Scientist: The site on this stress-response A/B barrel domain-containing protein mixes charged side chains with nonpolar patches across helices, strands and loops. How does an antibody Fv cover such a surface when burying polar groups costs them their water?

The target sequence is: MVKHIVLWKLKKAQSDNAAGIAASLRSRFKALLGIVDGLTAIDVGVNYNGGEYDLCLVADFTDKKAQEAYQTHPEHLKIKELVHQVICGRTSFDYEYTA

The starting Fv is: VH: EVQLVESGGGLVQPGGSLRLSCAASGFTISLLIMNWVRQAPGKGLEWVGEIFNLPPSITTHYAESVKGRFTISRDDSKNSLYLQMNSLKTEDTAVYYCARLASGYSLPEGELGAEAPWGQGTTVTVSS VL: DIVMTQTPLSLSVTPGQPASISCKSSQSVLGDGDPNFLNWVLQKPGQSPQRLIYEASNRASGVPDRFSGSGSGTDFTLKISRVEAEDVGVYYCMQDKYGSTFGQGTKLEIK

Co-folded model of the target and the binder:
Amino acid sequence: MVKHIVLWKLKKAQSDNAAGIAASLRSRFKALLGIVDGLTAIDVGVNYNGGEYDLCLVADFTDKKAQEAYQTHPEHLKIKELVHQVICGRTSFDYEYTA
Amino acid sequence: EVQLVESGGGLVQPGGSLRLSCAASGFTISLLIMNWVRQAPGKGLEWVGEIFNLPPSITTHYAESVKGRFTISRDDSKNSLYLQMNSLKTEDTAVYYCARLASGYSLPEGELGAEAPWGQGTTVTVSS
Amino acid sequence: DIVMTQTPLSLSVTPGQPASISCKSSQSVLGDGDPNFLNWVLQKPGQSPQRLIYEASNRASGVPDRFSGSGSGTDFTLKISRVEAEDVGVYYCMQDKYGSTFGQGTKLEIK
Repeated sequence: MVKHIVLWKLKKAQSDNAAGIAASLRSRFKALLGIVDGLTAIDVGVNYNGGEYDLCLVADFTDKKAQEAYQTHPEHLKIKELVHQVICGRTSFDYEYTA
Repeated sequence: EVQLVESGGGLVQPGGSLRLSCAASGFTISLLIMNWVRQAPGKGLEWVGEIFNLPPSITTHYAESVKGRFTISRDDSKNSLYLQMNSLKTEDTAVYYCARLASGYSLPEGELGAEAPWGQGTTVTVSS
Repeated sequence: DIVMTQTPLSLSVTPGQPASISCKSSQSVLGDGDPNFLNWVLQKPGQSPQRLIYEASNRASGVPDRFSGSGSGTDFTLKISRVEAEDVGVYYCMQDKYGSTFGQGTKLEIK
């Protein structure tokens, strides 16, 4: 199993709308379930407890191969274009685990 | 072909109002951050504002010089962007462009900038 | 408000010679993960603006390799290794981290 975690910092122009952006992105990312092979769970959250980042994506994959295929999947790339318009910071962390 | 076409410019008196339109063809603006930029005669480019429609939310952001007087809107069914200009001043005299200005992290499948040009502009003259 | 300051405001260059334009921002435009939210835009005489460089150093599609961008944070440079007659126009730097802000422009002319 693979856990994929991404943190996003919103651009200042978008920062007062974190909840609205998160709701739209959550819906779009959840629509990848059943479309992206090996994607088993995905969610988007809003940071409520301070710090540098505004949004978080958490996704689960069956293996590293599935996570790699997700990165270039056409339906994921459409969502990535939306994300890239509104962020000014991004960091990620991937790890393996046993379910 | 990818194209932006501005219209609605003209001569208007100080204190007057004018509505500019920007029609997009060859691409869909509905999920893009779209911008208005102006250029006064003999001057540089000045950002006017932006709009982003990511349902269920719409966000707008404006330059301080136009805040409260200008309103950006869009009609996604017409693939069009609008600039409502109220309480016009002589310093609002400019060529007005609509454009996609966004950069950020590299796009995975090429550059939308090459396929989302600036429009040709529409001239607004505010004069007595 | 973030201020973008270009130098020089005007250049006159002999064809085939290099040119260099500086852009300084009053605040860092570096994002987390090291992208710079800094663009270079060219407006040729009688034409609409067009993007040359995005993220400080990446050439837009169709831009010749004689154009190069460099810098990070607050200090940026556009270089033209060999100026050609078609390069005349006004060059703007533009940041897009804090909304969008243009520099004053640098007019490039052929000597």

Colleague: We can compare each mutant with the working design, the best one so far. All structures here come from models, and their binding effects are predictions, not measurements. Numbering runs sequentially along each chain, without an antibody numbering scheme.

Scientist: Light-chain Gly31, in CDR-L1, grazes target Cys88. Is G31K predicted to make the antibody stick better?

Colleague: No, predicted binding is worse, and the mutant has no reliable pose. Lysine may not fit, or the loop may need glycine's flexibility.

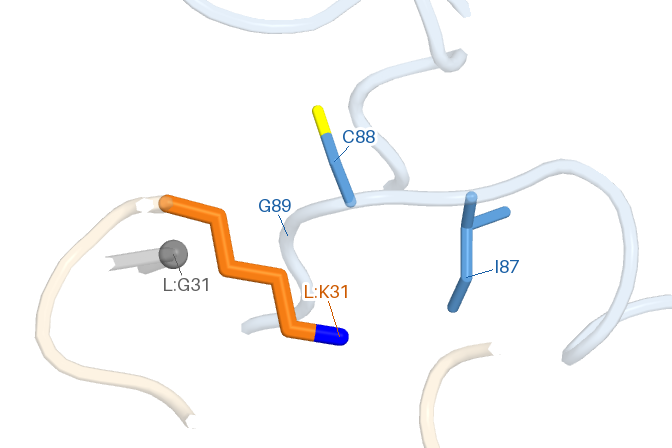
Light-chain G31K near target Ile87, Cys88 and Gly89, with the old side chain gray, the new one orange and target residues blue. These views use one predicted model apiece and draw its polar contacts as dashes; only those that persist from model to model count as bonds in the text.

Scientist: Heavy-chain Ser106, in CDR-H3, just reaches target His84. With S106G, should we expect improvement?

Colleague: No, expect no meaningful change. Glycine makes no lasting contact, though heavy-chain Tyr105 gains a backbone hydrogen bond to target His84. The serine side chain seems dispensable.

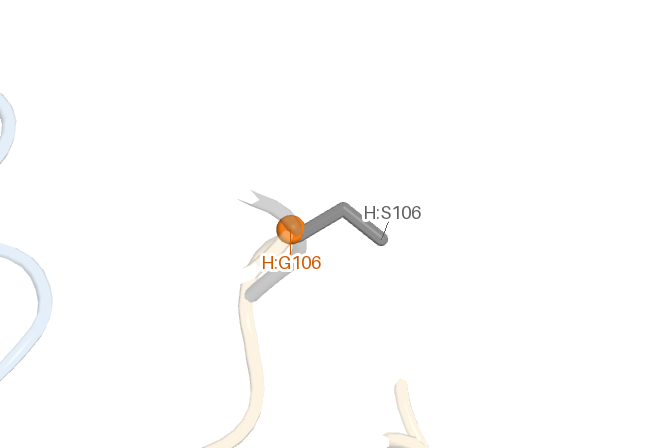
Heavy-chain S106G, with no target residue close enough to draw.

Scientist: Heavy-chain Tyr105 lies against target His84 and Ile87 through Arg90, hydrogen-bonding to the backbones of Gly89 and Arg90. Does Y105T bring stronger predicted binding?

Colleague: No, modelled binding weakens, and the mutant cannot be placed with confidence. Threonine is probably too short to span helix and strand as the ring does.

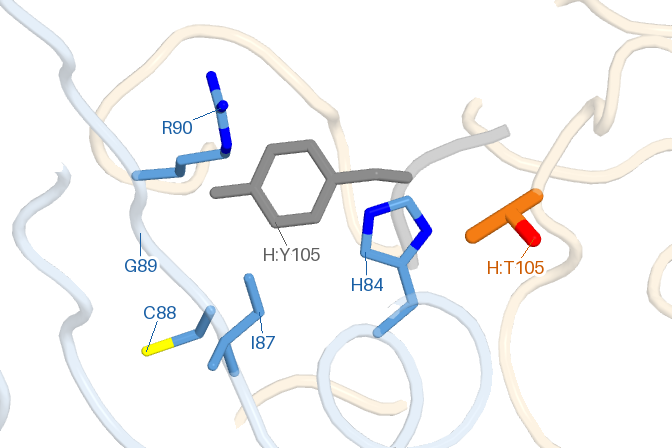
Heavy-chain Y105T laid onto the working design's pose, beside target His84 and Ile87 through Arg90.

Scientist: Heavy-chain Leu112, also in CDR-H3, brushes target Glu81. Does L112F strengthen computed binding?

Colleague: No, it stays about the same. Phenylalanine rests against that glutamate, but a ring beside a charged helix residue apparently adds little.

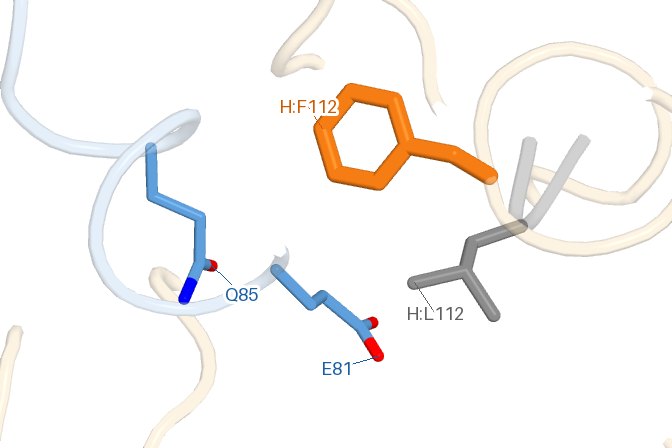
Heavy-chain L112F near target Glu81 and Gln85.

Scientist: Return to heavy-chain Tyr105, spread over target His84 and Ile87 through Arg90. Is Y105S predicted to stick better?

Colleague: No, predicted binding is worse, with no trustworthy pose. Serine and threonine both keep a hydroxyl, which suggests that it cannot substitute for the ring's reach and surface.

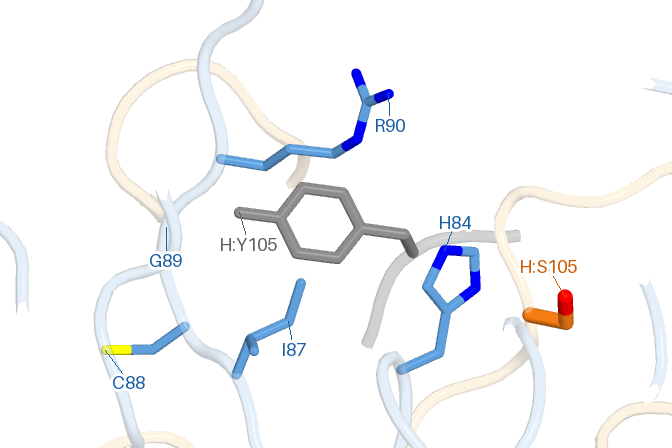
Heavy-chain Y105S laid onto the working design's pose, beside target His84 and Ile87 through Arg90.

Scientist: Heavy-chain Glu109, in CDR-H3, skims target Leu77. Should we expect E109N to help?

Colleague: No, expect little change. Asparagine holds no steady contact. Heavy-chain His61 gains a hydrogen bond to target Ala13's backbone, while heavy-chain Tyr105 loses its bond to target Gly89. The mutated position looks peripheral.

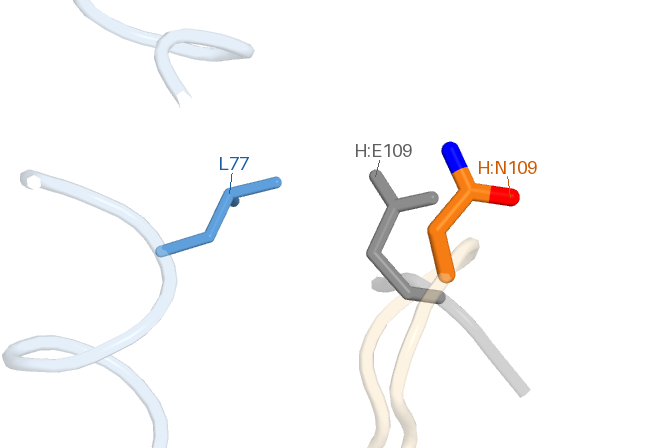
Heavy-chain E109N near target Leu77.

Scientist: Light-chain Lys97, in CDR-L3, rests on target Cys88. Does K97L give stronger modelled binding than the working design?

Colleague: Yes, stronger binding is predicted, and K97L is carried forward. Leucine keeps that contact. Heavy-chain Leu54 now meets target Leu82, heavy-chain His61 bonds to target Ala13, and heavy-chain Tyr105 trades its bond to target Gly89 for a backbone bond with His84. An uncharged side chain probably better suits a spot beside the target's cysteine and positive Lys11.

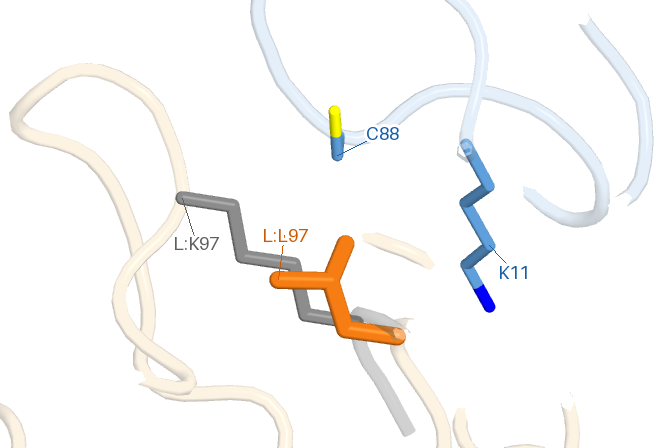
Light-chain K97L near target Lys11 and Cys88.

Scientist: Heavy-chain Leu107, in CDR-H3, contacts target Glu81 and His84. Does L107Q strengthen predicted binding?

Colleague: No, it stays about the same. Glutamine touches and hydrogen-bonds to the histidine but leaves the glutamate, plausibly an even exchange.

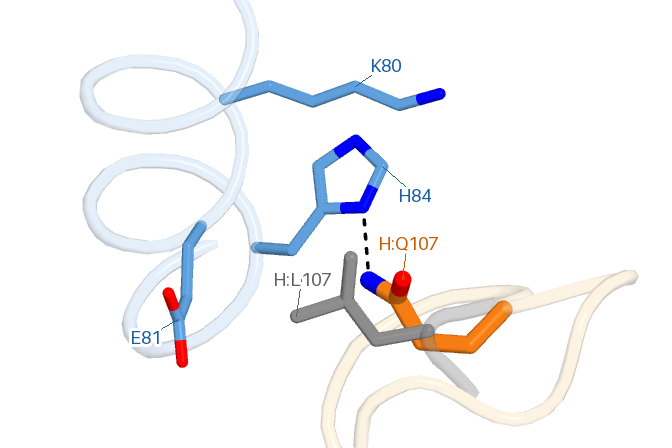
Heavy-chain L107Q near target Lys80, Glu81 and His84.

Scientist: Heavy-chain Leu54, in CDR-H2, sits against target Ile21, Ser24 and Leu82. Is L54Y expected to make the antibody stick better?

Colleague: No, predicted binding stays roughly where it is. Tyrosine covers target Gly20, Ile21 and Ser24 but leaves Leu82. Contacts elsewhere come and go, so the larger ring seems only to redistribute the packing.

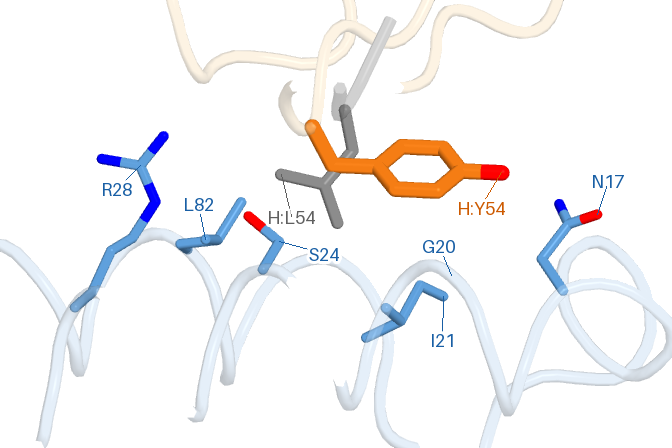
Heavy-chain L54Y near target Gly20, Ile21, Ser24 and Leu82.

Scientist: Heavy-chain Glu111 and light-chain Asp32 sit near like charges, target Glu81 and Glu52 respectively, while light-chain Tyr98 touches target Lys12. Should we expect improvement from heavy-chain E111D with light-chain D32G and Y98D?

Colleague: No, expect no meaningful change. Heavy-chain Asp111 has no stable contact, light-chain Gly32 makes a backbone hydrogen bond with target Cys88, and light-chain Asp98 forms a salt bridge with target Lys12. Light-chain Asp96 loses its bridge to target Lys11, so gains and losses may cancel.

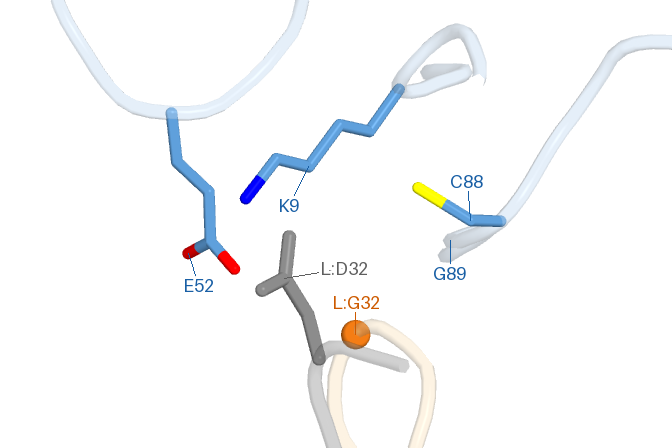
Light-chain D32G near target Lys9, Glu52, Cys88 and Gly89.

Scientist: Light-chain Gly99, in CDR-L3, hardly reaches target Ala13. Does G99L bring stronger predicted binding?

Colleague: Yes, much stronger binding is predicted, and G99L joins the working design. Leucine settles against that helical alanine, and light-chain Leu97 gains backbone hydrogen bonds with target Lys12 and Ala13. The added side chain probably fills a gap and steadies the loop, outweighing losses such as heavy-chain His61's bond to the same alanine.

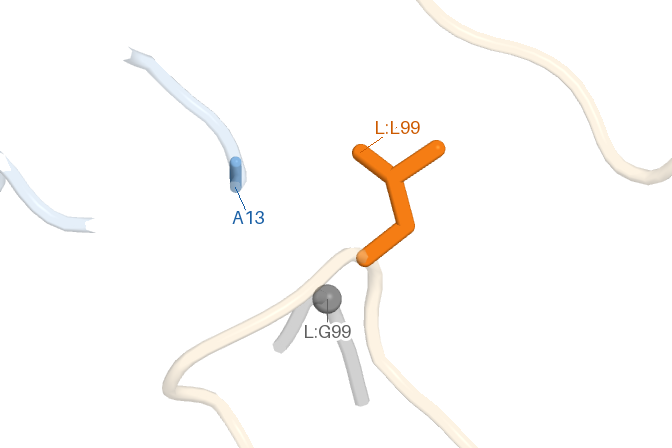
Light-chain G99L near target Ala13.

Scientist: Heavy-chain Gly104, in CDR-H3, grazes target His84. Does G104L strengthen computed binding?

Colleague: Yes, it strengthens predicted binding and is kept. Leucine lies against target His84 and Gln85, likely covering helix surface that glycine leaves open. A backbone hydrogen bond to target Lys11 also passes from light-chain Asp96 to heavy-chain Ser103.

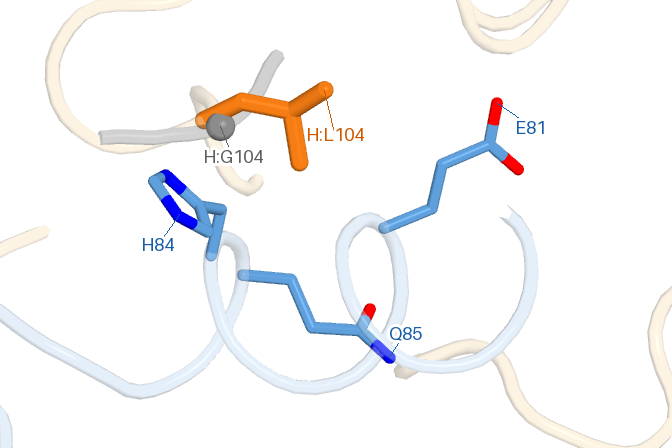
Heavy-chain G104L near target Glu81, His84 and Gln85.

Scientist: Heavy-chain Tyr105 still covers target His84 and Ile87 through Arg90, heavy-chain Leu112 meets target Glu81, and light-chain Leu99 meets target Ala13. Is a mutant combining heavy-chain Y105F and L112K with light-chain L99F predicted to stick better?

Colleague: No, predicted binding is far worse. Heavy-chain Phe105 keeps its backbone bonds but loses packing against target His84 and Arg90. Heavy-chain Lys112 only skims the glutamate, while light-chain Phe99 still meets the alanine. Lost packing may contribute, but no single mutation can be blamed.

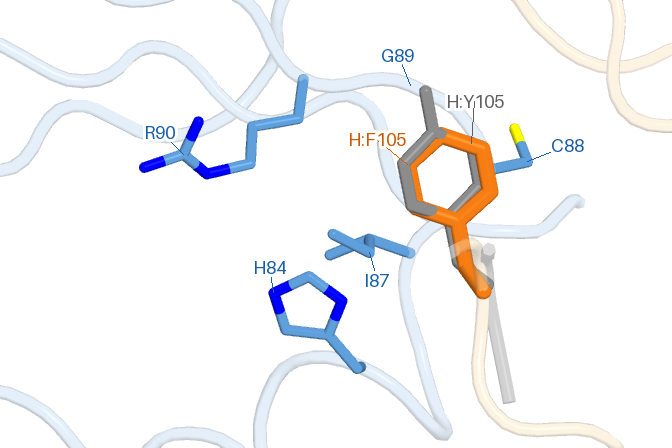
Heavy-chain Y105F near target His84 and Ile87 through Arg90.

Scientist: Light-chain Tyr98, in CDR-L3, leans on target Lys12. With Y98F, should we expect improvement?

Colleague: No, expect essentially no change. Phenylalanine keeps the contact, so the hydroxyl appears unimportant.

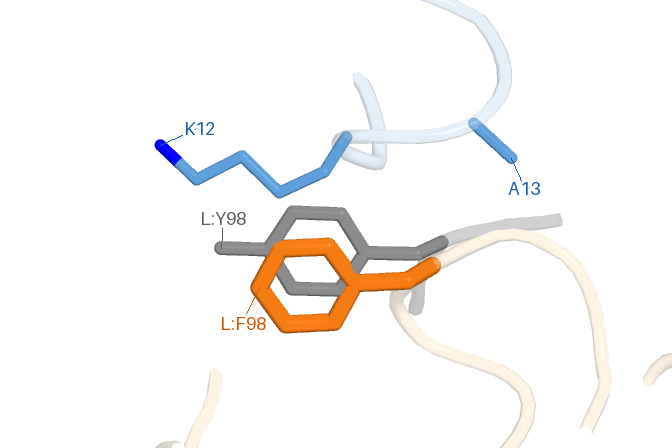
Light-chain Y98F near target Lys12 and Ala13.

Scientist: Light-chain Asp32, in CDR-L1, touches target Lys9, sits near Glu52, and hydrogen-bonds to Tyr53 and the Cys88 backbone. Does D32G alone bring stronger modelled binding?

Colleague: No, predicted binding matches the working design. Glycine keeps only the backbone bond. Relief from charge repulsion may offset the lost side-chain contacts.

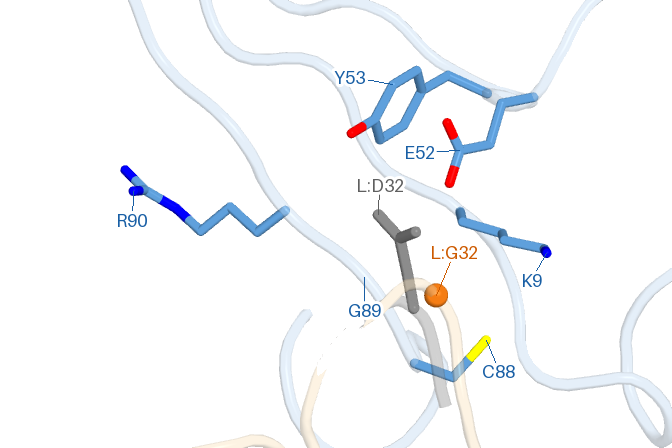
Light-chain D32G near target Lys9, Glu52, Tyr53 and Cys88.

Scientist: Consider light-chain Tyr98 against target Lys12 again. Does Y98D alone strengthen predicted binding?

Colleague: No, it stays about the same. Aspartate touches the lysine, this time without a salt bridge. Since tyrosine, phenylalanine and aspartate fare alike, this position seems permissive.

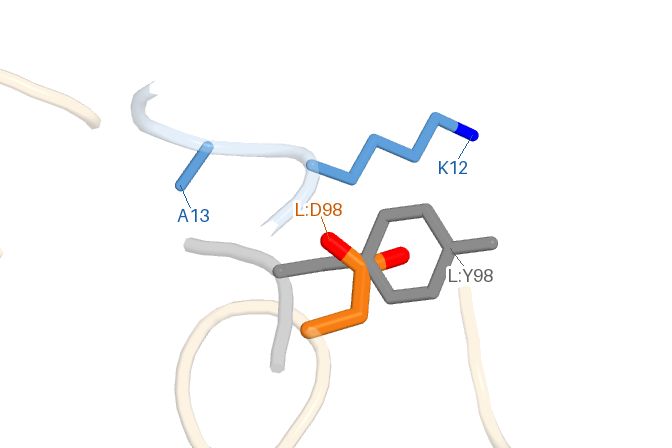
Light-chain Y98D near target Lys12 and Ala13.

Scientist: Light-chain Leu97 nestles against target Lys11, Lys12 and Cys88, with backbone hydrogen bonds to Lys12 and Ala13. Is L97Y expected to stick better?

Colleague: No, predicted binding is far worse. Tyrosine keeps only the cysteine contact, and those backbone bonds disappear. The ring is probably too bulky to let the loop lie close to the target.

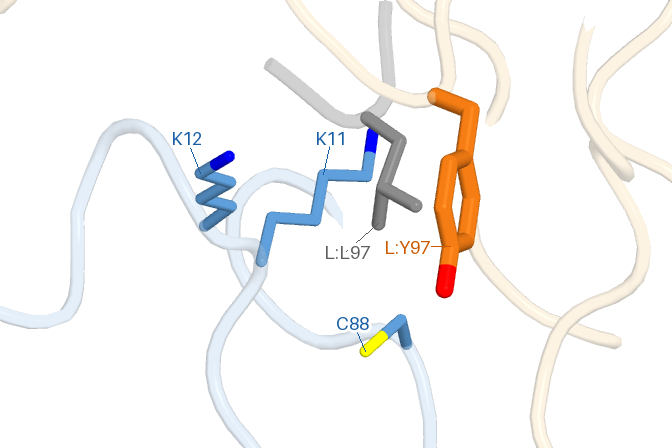
Light-chain L97Y near target Lys11, Lys12 and Cys88.

Scientist: Heavy-chain Ser57 rests on target Gly20, while heavy-chain Thr59 and Glu111 just brush target Asn17 and Glu81 respectively. Should we expect improvement from S57G and T59D in CDR-H2 together with E111F in CDR-H3?

Colleague: Yes, improvement is expected, and all three are kept. Heavy-chain Gly57 makes no lasting contact and heavy-chain Asp59 still only brushes the asparagine, but heavy-chain Phe111 spreads over target Leu77, Lys80 and Glu81. A ring could suit that leucine and the carbon stems of its charged neighbors, although no mutant isolates its contribution.

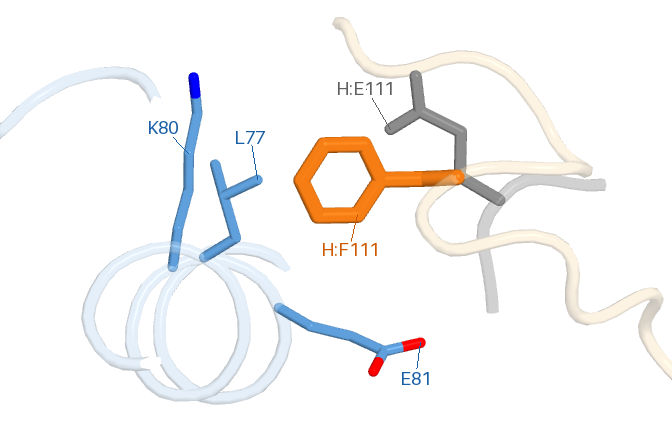
Heavy-chain E111F near target Leu77, Lys80 and Glu81.

Scientist: Which design ranks highest overall?

Colleague: The one carrying light-chain K97L and G99L with heavy-chain G104L, S57G, T59D and E111F. It is predicted to bind far better than the start, with a confidently modelled interface.

Its sequence is: VH: EVQLVESGGGLVQPGGSLRLSCAASGFTISLLIMNWVRQAPGKGLEWVGEIFNLPPGIDTHYAESVKGRFTISRDDSKNSLYLQMNSLKTEDTAVYYCARLASLYSLPEGFLGAEAPWGQGTTVTVSS VL: DIVMTQTPLSLSVTPGQPASISCKSSQSVLGDGDPNFLNWVLQKPGQSPQRLIYEASNRASGVPDRFSGSGSGTDFTLKISRVEAEDVGVYYCMQDLYLSTFGQGTKLEIK

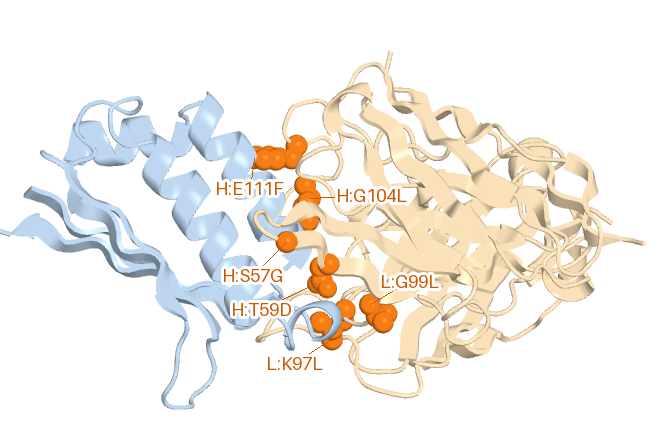
The whole final complex, with the target pale blue, the antibody pale orange and side chains that differ from the start as orange spheres.

Scientist: What does this target want from a binder?

Colleague: The predictions favor well-fitted nonpolar side chains alongside backbone hydrogen bonds. In CDR-L3, that means light-chain Leu97 against target Lys11, Lys12 and Cys88, and light-chain Leu99 on target Ala13. In CDR-H3, it means heavy-chain Leu104 on the target helix around His84, and heavy-chain Tyr105 reaching the target strand from Cys88 to Arg90. Heavy-chain Phe111 is favored too, though only as part of its trio. Heavy-chain Leu31, Ile33 and Phe52 also cover the target around Leu82, Gln85 and Val86, but no mutant tests them.

The predictions argue against small polar residues at heavy-chain 105, lysine at light-chain 31, lysine or a bulky tyrosine at light-chain 97, and combining heavy-chain Y105F and L112K with light-chain L99F. Adjusting charge at light-chain 32 or 98 brings no expected gain. Added bulk is favored where it covers open surface while letting the antibody's backbone keep its hydrogen bonds to the target.